The patch of target covered by this nanobody runs across a helix, a neighbouring strand and the loops around them, mixing greasy side chains with charged ones. It belongs to a DUF1905 domain-containing protein from Burkholderiaceae. Nothing here was measured at the bench: structures and outcomes alike come from computer prediction.

Target sequence: MKRIYTYKGFEIAVELEPVWEASGNITLLPPRGFIAVVHIRTAGATRLMIAPIRLTADNQQPFATEAAALMAGFSAGQRVVDDTLVQ

Starting nanobody: QVQLQESGGGLVQAGGSLRLSCAASGRTDSIRRMGWYRQAPGKERELVATIFRGGITNYADSVRGRFTIARDNAKNTVYLQMNSLNPEDTAVYYCNAQSFNRRSLTFYDYWGQGTQVTVSS

Backbone model:
Amino acid sequence: MKRIYTYKGFEIAVELEPVWEASGNITLLPPRGFIAVVHIRTAGATRLMIAPIRLTADNQQPFATEAAALMAGFSAGQRVVDDTLVQ
Amino acid sequence: QVQLQESGGGLVQAGGSLRLSCAASGRTDSIRRMGWYRQAPGKERELVATIFRGGITNYADSVRGRFTIARDNAKNTVYLQMNSLNPEDTAVYYCNAQSFNRRSLTFYDYWGQGTQVTVSS
């Protein structure tokens, strides 16, 4: 899943990366969580702002839900943009 | 322009620790992010850790929990504390700084010369 938001002249793209259980048994399991991968660039620019930010929840655990991962990714992206624009 | 000077690399046994330092000089007021990348022989350069001006940190999954990036705000210096090193961490480590030019709305990257980290078994 990938969502793109425009914020203060930047594009913030949040892509979710599912984290699967490691198992020795053959089972069908849902992902145990999601990593939020945040990409930031100036709108209309051909070059990306540097390597993506990979976000986890507290204690370095994946986010429990897609919604939590997306919200965290957008919030972090907004903070990075705000910090970029400060003199 | 921004100049980056790295230090702290070397040879260490598996399980050991090293601390890398990178001092930025020149037009440092425009720096928005600093960090470390690494490149092992035959591999592409990869992100290790970065820290943004506002304190947000970013780590590669392979180093998360073992490496810590920190910034000394007073000296425009970033540090990479590398603990629990293993032979797969062997690489040339490059300091990186990214600046933002508000007039051109452009990000510029600056790179150090690289410092070798070698982890023996």
């Amino acid at each position: 899943m990938k969502r793109i938001y425009t914020y203060k002249g930047f594009e913030i793209a949040v892509e979710l990366e599912p984290v699967w259980e490691a198992s020795g048994n053959i089972t069908l399991l849902p992902p145990r969580g999601f990593i939020a991968v945040v990409h930031i660039r100036t709108a209309g620019a051909t070059r990306l702002m540097i390597a993506p930010i990979r976000l986890t929840a507290d204690n370095q655990q994946p986010f429990a839900t897609e919604a939590a991962a997306l919200m965290a990714g957008f919030s972090a992206g907004q903070r990075v943009v705000d910090d970029t624009l400060v003199q | 322009q921004v100049q980056l000077q790295e230090s702290g690399g070397g040879l260490v046994q598996a399980g050991g620790s090293l601390r890398l330092s990178c001092a930025a000089s020149g037009r440092t007021d425009s720096i928005r992010r600093m960090g470390w990348y690494r490149q092992a022989p035959g591999k592409e350069r990869e992100l290790v850790a970065t820290i943004f001006r506002g304190g947000i940190t970013n780590y590669a999954d392979s180093v998360r929990g073992r490496f810590t990036i920190a910034r000394d705000n007073a000296k425009n210096t970033v540090y990479l504390q590398m603990n629990s090193l293993n032979p797969e961490d062997t690489a040339v480590y490059y300091c990186n700084a990214q600046s933002f030019n508000r007039r051109s709305l452009t990000f510029y990257d600056y790179w150090g010369q690289g410092t070798q980290v070698t982890v023996s078994s």

Numbering is sequential along each chain and follows no antibody scheme. Every swap is in the binder, and each round is built on and compared with the running best, initially the starting nanobody.

Problem: What happens when round 1 swaps Arg32 to Gln in CDR1 and Arg102 to Leu in CDR3?

Solution: Predicted affinity decreases, and the binder cannot be placed reliably. Arg32 had hydrogen-bonded to the backbone of target Thr84 and Val86, and Arg102 to that of Leu85. Gln is shorter and Leu's side chain cannot hydrogen-bond, so either swap could loosen the hold on the helix end.

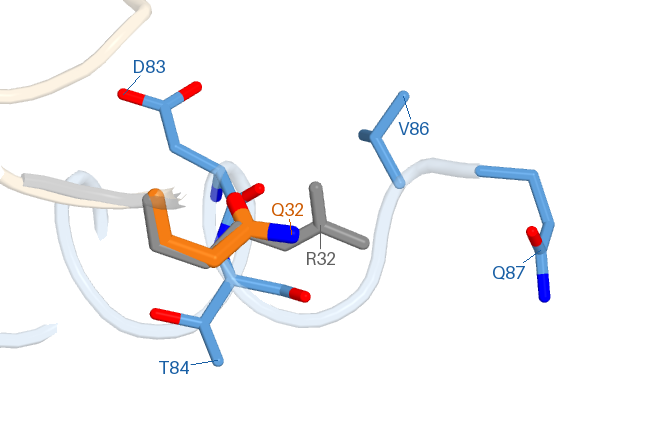
Arg32 to Gln, overlaid on the earlier pose near target Thr84 and Val86, with the old side chain gray, the new one orange and the target blue. Dashes in these pictures mark polar contacts in a single prediction; the text goes by what most predictions agree on, which may be fewer bonds.

Problem: How does round 2 fare with Phe52 to Val in CDR2 and Asp109 to Phe in CDR3?

Solution: Predicted affinity decreases, with no dependable pose. Phe52 had rested against target Ile53 and Val80, while Asp109 had no consistent partner. Shrinking the ring may leave a hydrophobic gap, though the swaps cannot be separated.

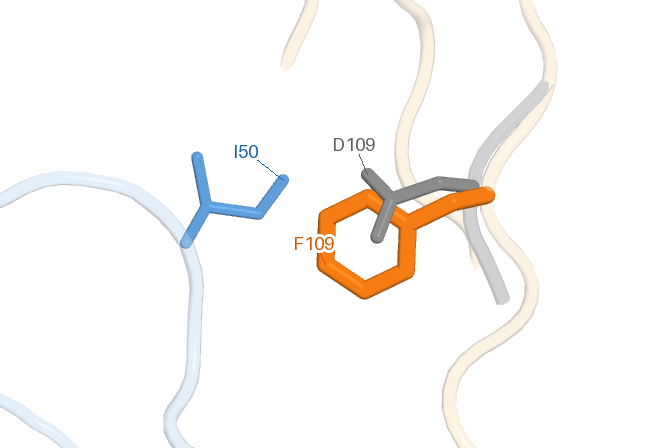
Asp109 to Phe, overlaid on the earlier pose near target Ile50.

Problem: What comes of round 3, with Ile56 to Val in CDR2 and Gln98 to Lys in CDR3?

Solution: Predicted affinity increases, and both swaps enter the running best. Val56 keeps Ile's contacts with target Ala76 and Arg79 and adds Val80, while Lys98 gives up Gln's contact with Ile50. Elsewhere, binder Tyr59 and Phe67 reach target Gln60, and contacts with target Phe10 and Asp83 are lost. The binder may settle differently around the smaller Val, but neither swap earns the credit alone.

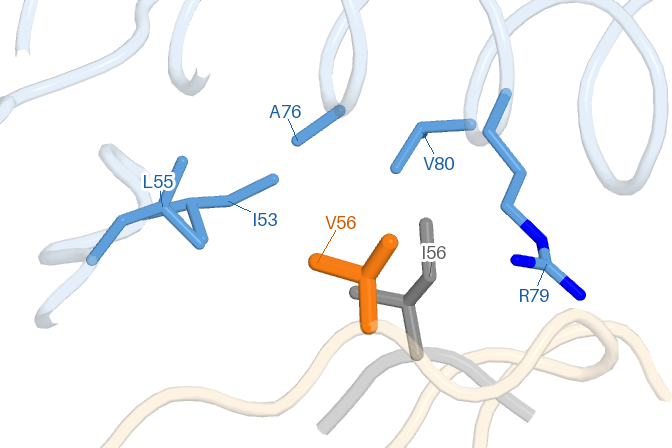
Ile56 to Val beside target Ala76, Arg79 and Val80.

Problem: Round 4 tries Arg32 to Thr with Phe107 to Tyr in CDR3. What follows?

Solution: Predicted affinity decreases and the placement becomes uncertain. Arg32 had leaned on target Thr84, and Phe107 on Met49, Ile50, Thr84 and Leu85. Thr may be too short, or Tyr's hydroxyl may suit those largely greasy neighbours poorly.

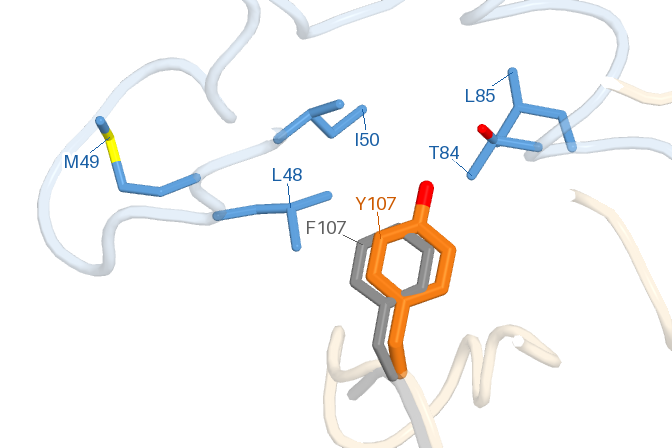
Phe107 to Tyr among target Met49, Ile50, Thr84 and Leu85.

Problem: What if round 5 combines Phe52 to Tyr with Phe107 to Tyr?

Solution: Predicted affinity decreases sharply, leaving no trustworthy pose. Both rings had touched target Ile50, with Phe52 also meeting Ile53 and Val80. Burying a hydroxyl without a partner is costly, which could apply at either position.

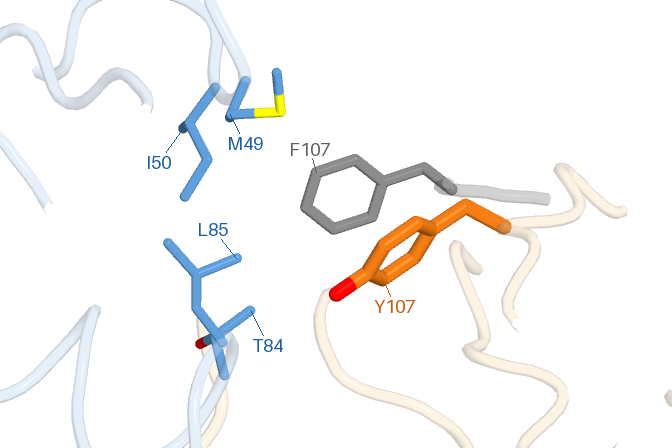
Phe107 to Tyr, overlaid on the earlier pose near target Ile50 and Leu85.

Problem: What does Arg102 to Ile do by itself in round 6?

Solution: It brings a large decrease in predicted affinity, and the pose is unresolved. In the running best, Arg102 lies against target Val86 and hydrogen-bonds to its backbone. Ile is short and nonpolar, so the result suggests that reach and hydrogen bonding matter here.

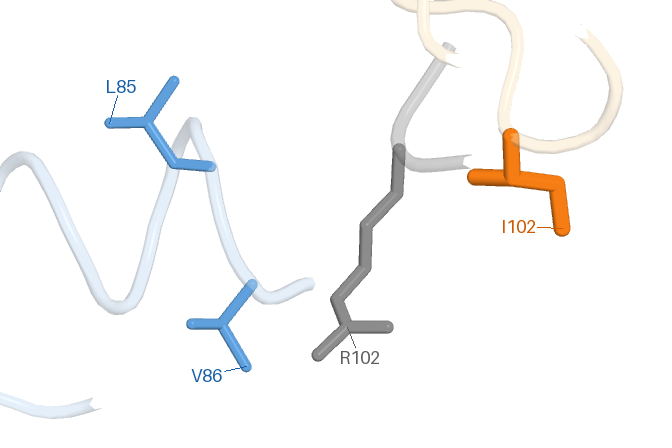
Arg102 to Ile, overlaid on the earlier pose near target Leu85 and Val86.

Problem: And Arg32 to Gln alone, in round 7?

Solution: Predicted affinity decreases steeply, with no convincing placement. Arg32's only steady contact in the running best is with target Thr84, which hardly explains so large an effect. Its positive charge may also suit the helix end, near target Asp83.

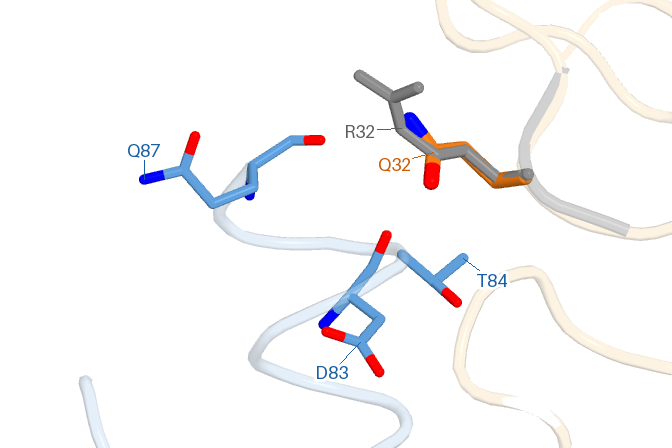
Arg32 to Gln, overlaid on the earlier pose near target Asp83 and Thr84.

Problem: Where does round 8 land with Phe52 to Leu and, in CDR3, Phe100 to Leu?

Solution: The decrease in predicted affinity is large, and the docking is unreliable. Phe52 had covered target Ile50, Ile53 and Val80, and Phe100 had touched Leu85. Leu is still hydrophobic, so at least one site seems to need the size or flatness of a ring.

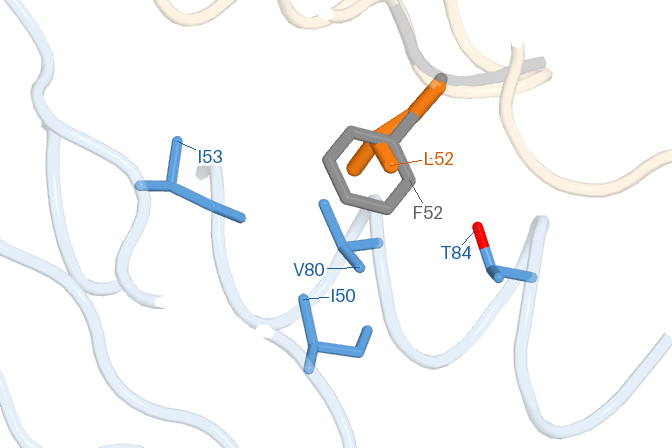
Phe52 to Leu, overlaid on the earlier pose near target Ile50, Ile53 and Val80.

Problem: What is the effect of Gly54 to Ser in CDR2, in round 9?

Solution: Predicted affinity increases, and Ser54 joins the running best. Gly had offered a backbone hydrogen bond to target Arg79, whereas Ser nestles against both Arg79 and Asp83. A small polar side chain plausibly fills space along this charged stretch of helix, and may also steady the loop.

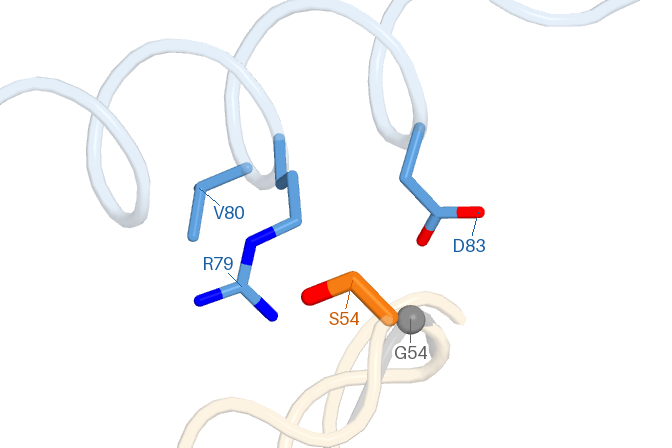
Gly54 to Ser beside target Arg79 and Asp83.

Problem: Round 10 pairs Arg102 to Ile with Leu105 to Ala, also in CDR3. What is the result?

Solution: Predicted affinity decreases greatly, and no clear pose emerges. Arg102 had hydrogen-bonded to target Leu85's backbone and touched Gln87, while Leu105 had no regular contact. Round 6 makes Ile102 the likelier cause.

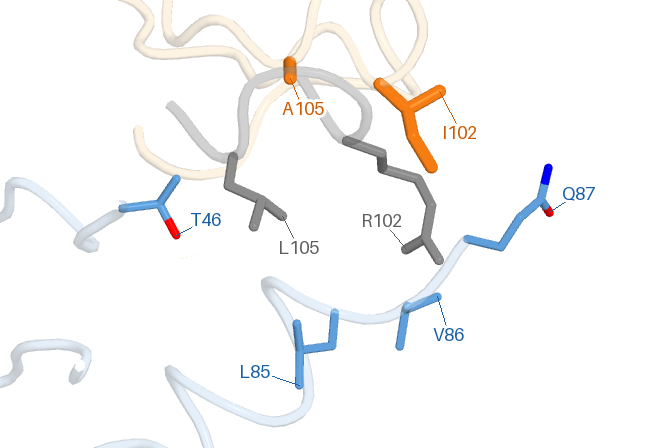
Arg102 to Ile and Leu105 to Ala, overlaid on the earlier pose near target Thr46, Leu85 and Gln87.

Problem: How does Phe100 to His play out in round 11?

Solution: This single swap decreases predicted affinity sharply and leaves the pose in doubt. Phe100 had lain against target Thr84. His retains a ring but is smaller and more polar, suggesting that this spot prefers a broad hydrophobic face.

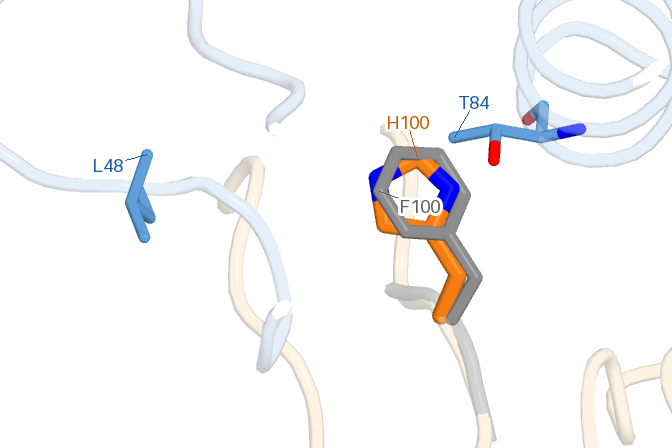
Phe100 to His near target Leu48 and Thr84.

Problem: What about Phe52 to Pro with Ser54 to Gly in round 12?

Solution: A large decrease in predicted affinity follows, without a settled pose. Pro removes the ring from target Ile50, Ile53 and Val80 and may distort CDR2. Gly undoes round 9, removing the side chain that met target Arg79 and Asp83, so both probably contribute.

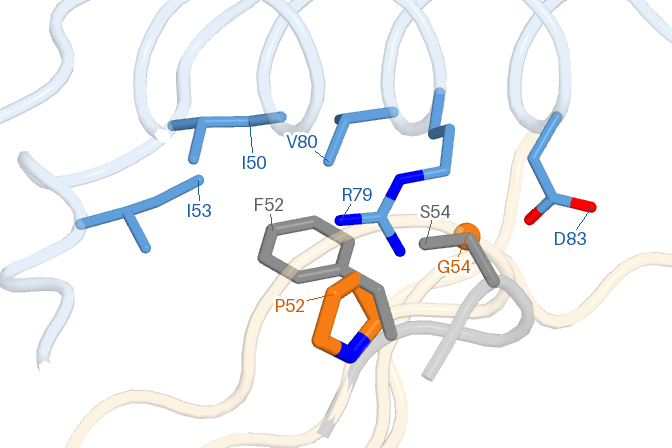
Phe52 to Pro and Ser54 to Gly, overlaid on the earlier pose near target Ile53, Val80 and Asp83.

Problem: In round 13, what do Phe52 to Val and Leu105 to Ile bring?

Solution: Predicted affinity decreases heavily, and the binder's position is unclear. Leu105 had no lasting target contact, so suspicion falls on Val52, which is probably too small to span target Ile50, Ile53 and Val80.

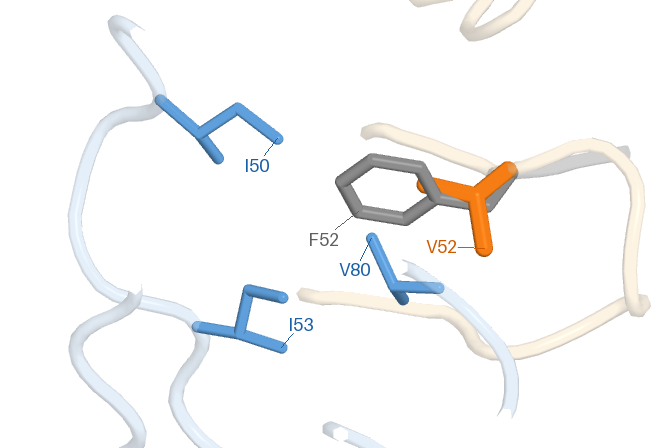
Phe52 to Val, overlaid on the earlier pose near target Ile50, Ile53 and Val80.

Problem: How do Phe52 to Met and Arg102 to Leu perform in round 14?

Solution: Predicted affinity decreases by a wide margin, with no credible pose. Flexible Met may not match Phe's fit against target Ile50, Ile53 and Val80, and Leu cannot supply Arg's hydrogen bond to target Leu85. Either could be responsible.

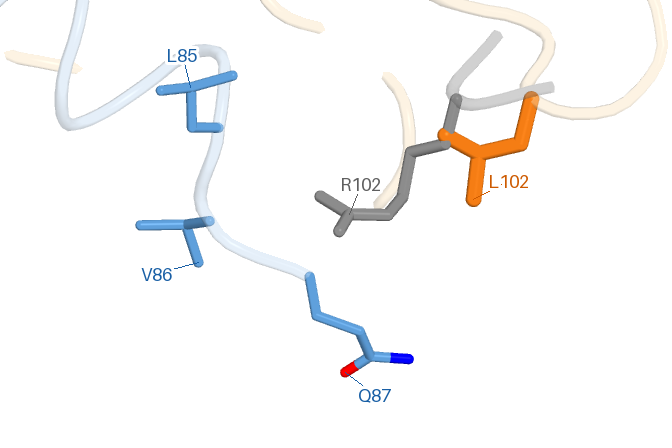
Arg102 to Leu, overlaid on the earlier pose near target Leu85 and Gln87.

Problem: Round 15 makes two CDR2 swaps, Arg53 to His and Tyr59 to Phe. What happens?

Solution: Predicted affinity decreases sharply and the pose becomes doubtful. Arg53 had formed a salt bridge with target Asp83, and Tyr59 had touched Gln60. Short, mostly neutral His is unlikely to keep that bridge, though Tyr's missing hydroxyl may also count.

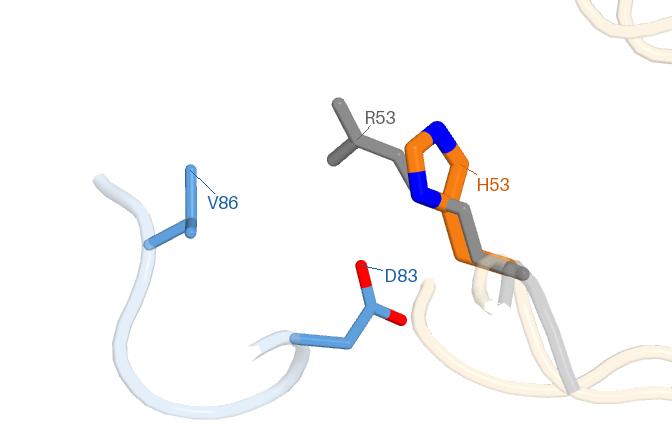
Arg53 to His near target Asp83 and Val86.

Problem: What changes with Arg53 to Lys and Tyr59 to Ile in round 16?

Solution: The outcome is a large decrease in predicted affinity. Ile59 still touches target Gln60 and Lys53 still touches Asp83, but the salt bridge is gone. Arg's forked tip may engage the carboxylate better than Lys can, although the swap at 59 could share the blame.

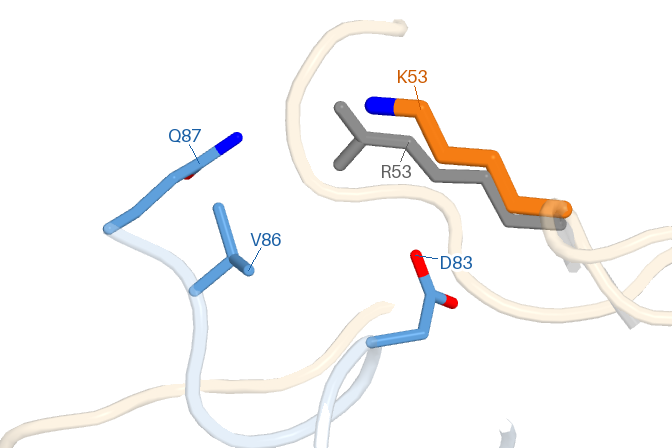
Arg53 to Lys near target Asp83, Val86 and Gln87.

Problem: What does round 17 show for Leu105 to Val?

Solution: Predicted affinity is essentially unchanged, and the running best keeps Leu. Val meets target Thr42, where Leu had no steady partner. The new contact appears peripheral and adds little.

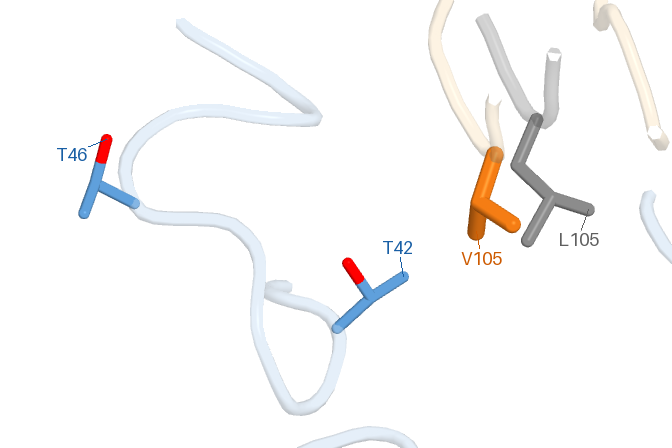
Leu105 to Val near target Thr42 and Thr46.

Problem: How does round 18 turn out, with Asn58 to Ser in CDR2 and Ser104 to Glu in CDR3?

Solution: Predicted affinity increases greatly, and both swaps are carried forward. Ser58 preserves Asn's contact with target Ile53 and its hydrogen bond to the Arg54 backbone, and now also packs against Arg54. Position 104 has no steady target contact before or after.

In the framework, binder Arg64 moves away from the like-charged target Arg54 and meets Ile35. However, it now nears target Arg32, and binder Asp61 nears target Glu17, both like-charge pairings. The smaller Ser may allow a closer fit to the strand, but Glu104 could help indirectly.

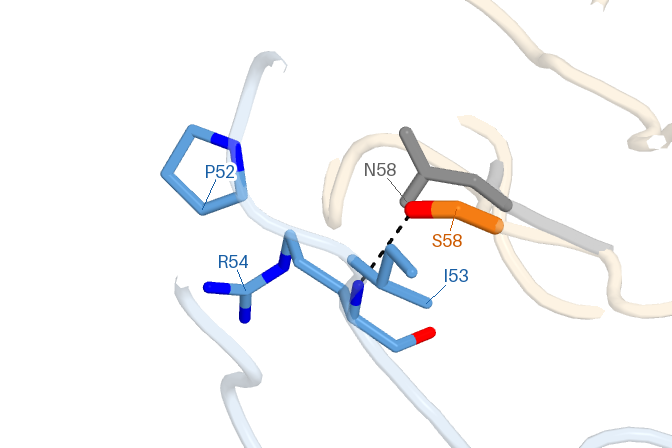
Asn58 to Ser beside target Pro52, Ile53 and Arg54.

Problem: What do Phe100 to Asn and Arg102 to Val do in round 19?

Solution: Predicted affinity decreases. Asn100 only grazes target Thr84, whereas Phe covered both Thr84 and Leu48. Val102 still touches target Gln87 but loses the hydrogen bond to Leu85. Binder Arg32 and Ser54 also lose contacts with the helix, and new ones with target Gln60 and Phe10 apparently do not compensate.

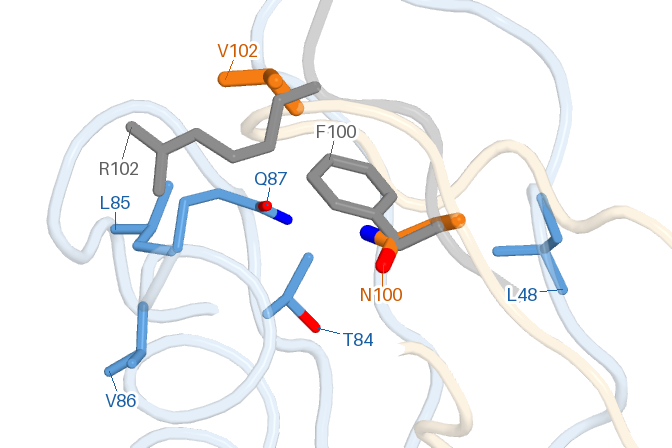
Phe100 to Asn and Arg102 to Val near target Leu48, Thr84, Leu85 and Gln87.

The overall best is the round 18 design, carrying Gly54 to Ser, Ile56 to Val, Asn58 to Ser, Gln98 to Lys and Ser104 to Glu. Its predicted affinity is far above that of the start, and its interface is modelled with confidence.

Final nanobody: QVQLQESGGGLVQAGGSLRLSCAASGRTDSIRRMGWYRQAPGKERELVATIFRSGVTSYADSVRGRFTIARDNAKNTVYLQMNSLNPEDTAVYYCNAKSFNRRELTFYDYWGQGTQVTVSS

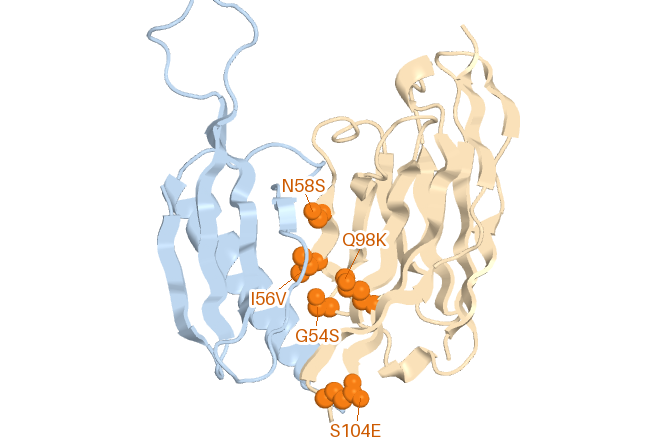
The whole final complex, with the target pale blue, the binder pale orange and side chains that differ from the start as orange spheres.

For this target, the predictions favor Phe at binder positions 52, 100 and 107, covering the largely hydrophobic surface of target Leu48, Ile50, Ile53, Val80 and Thr84. They also favor Arg at binder positions 32, 53 and 102, which hydrogen-bond to the target backbone from Asp83 to Val86, with Arg53 adding a salt bridge to Asp83. Single swaps support Arg32, Phe100 and Arg102, while the case for the other three rests on paired swaps.

Where CDR2 lies along the target's helix and strand, the predictions favor small side chains: Ser at 54 and, less certainly, Val at 56 and Ser at 58. What they discourage is shrinking the three Phe rings, making them more polar, or trading the three arginines for shorter or greasier residues.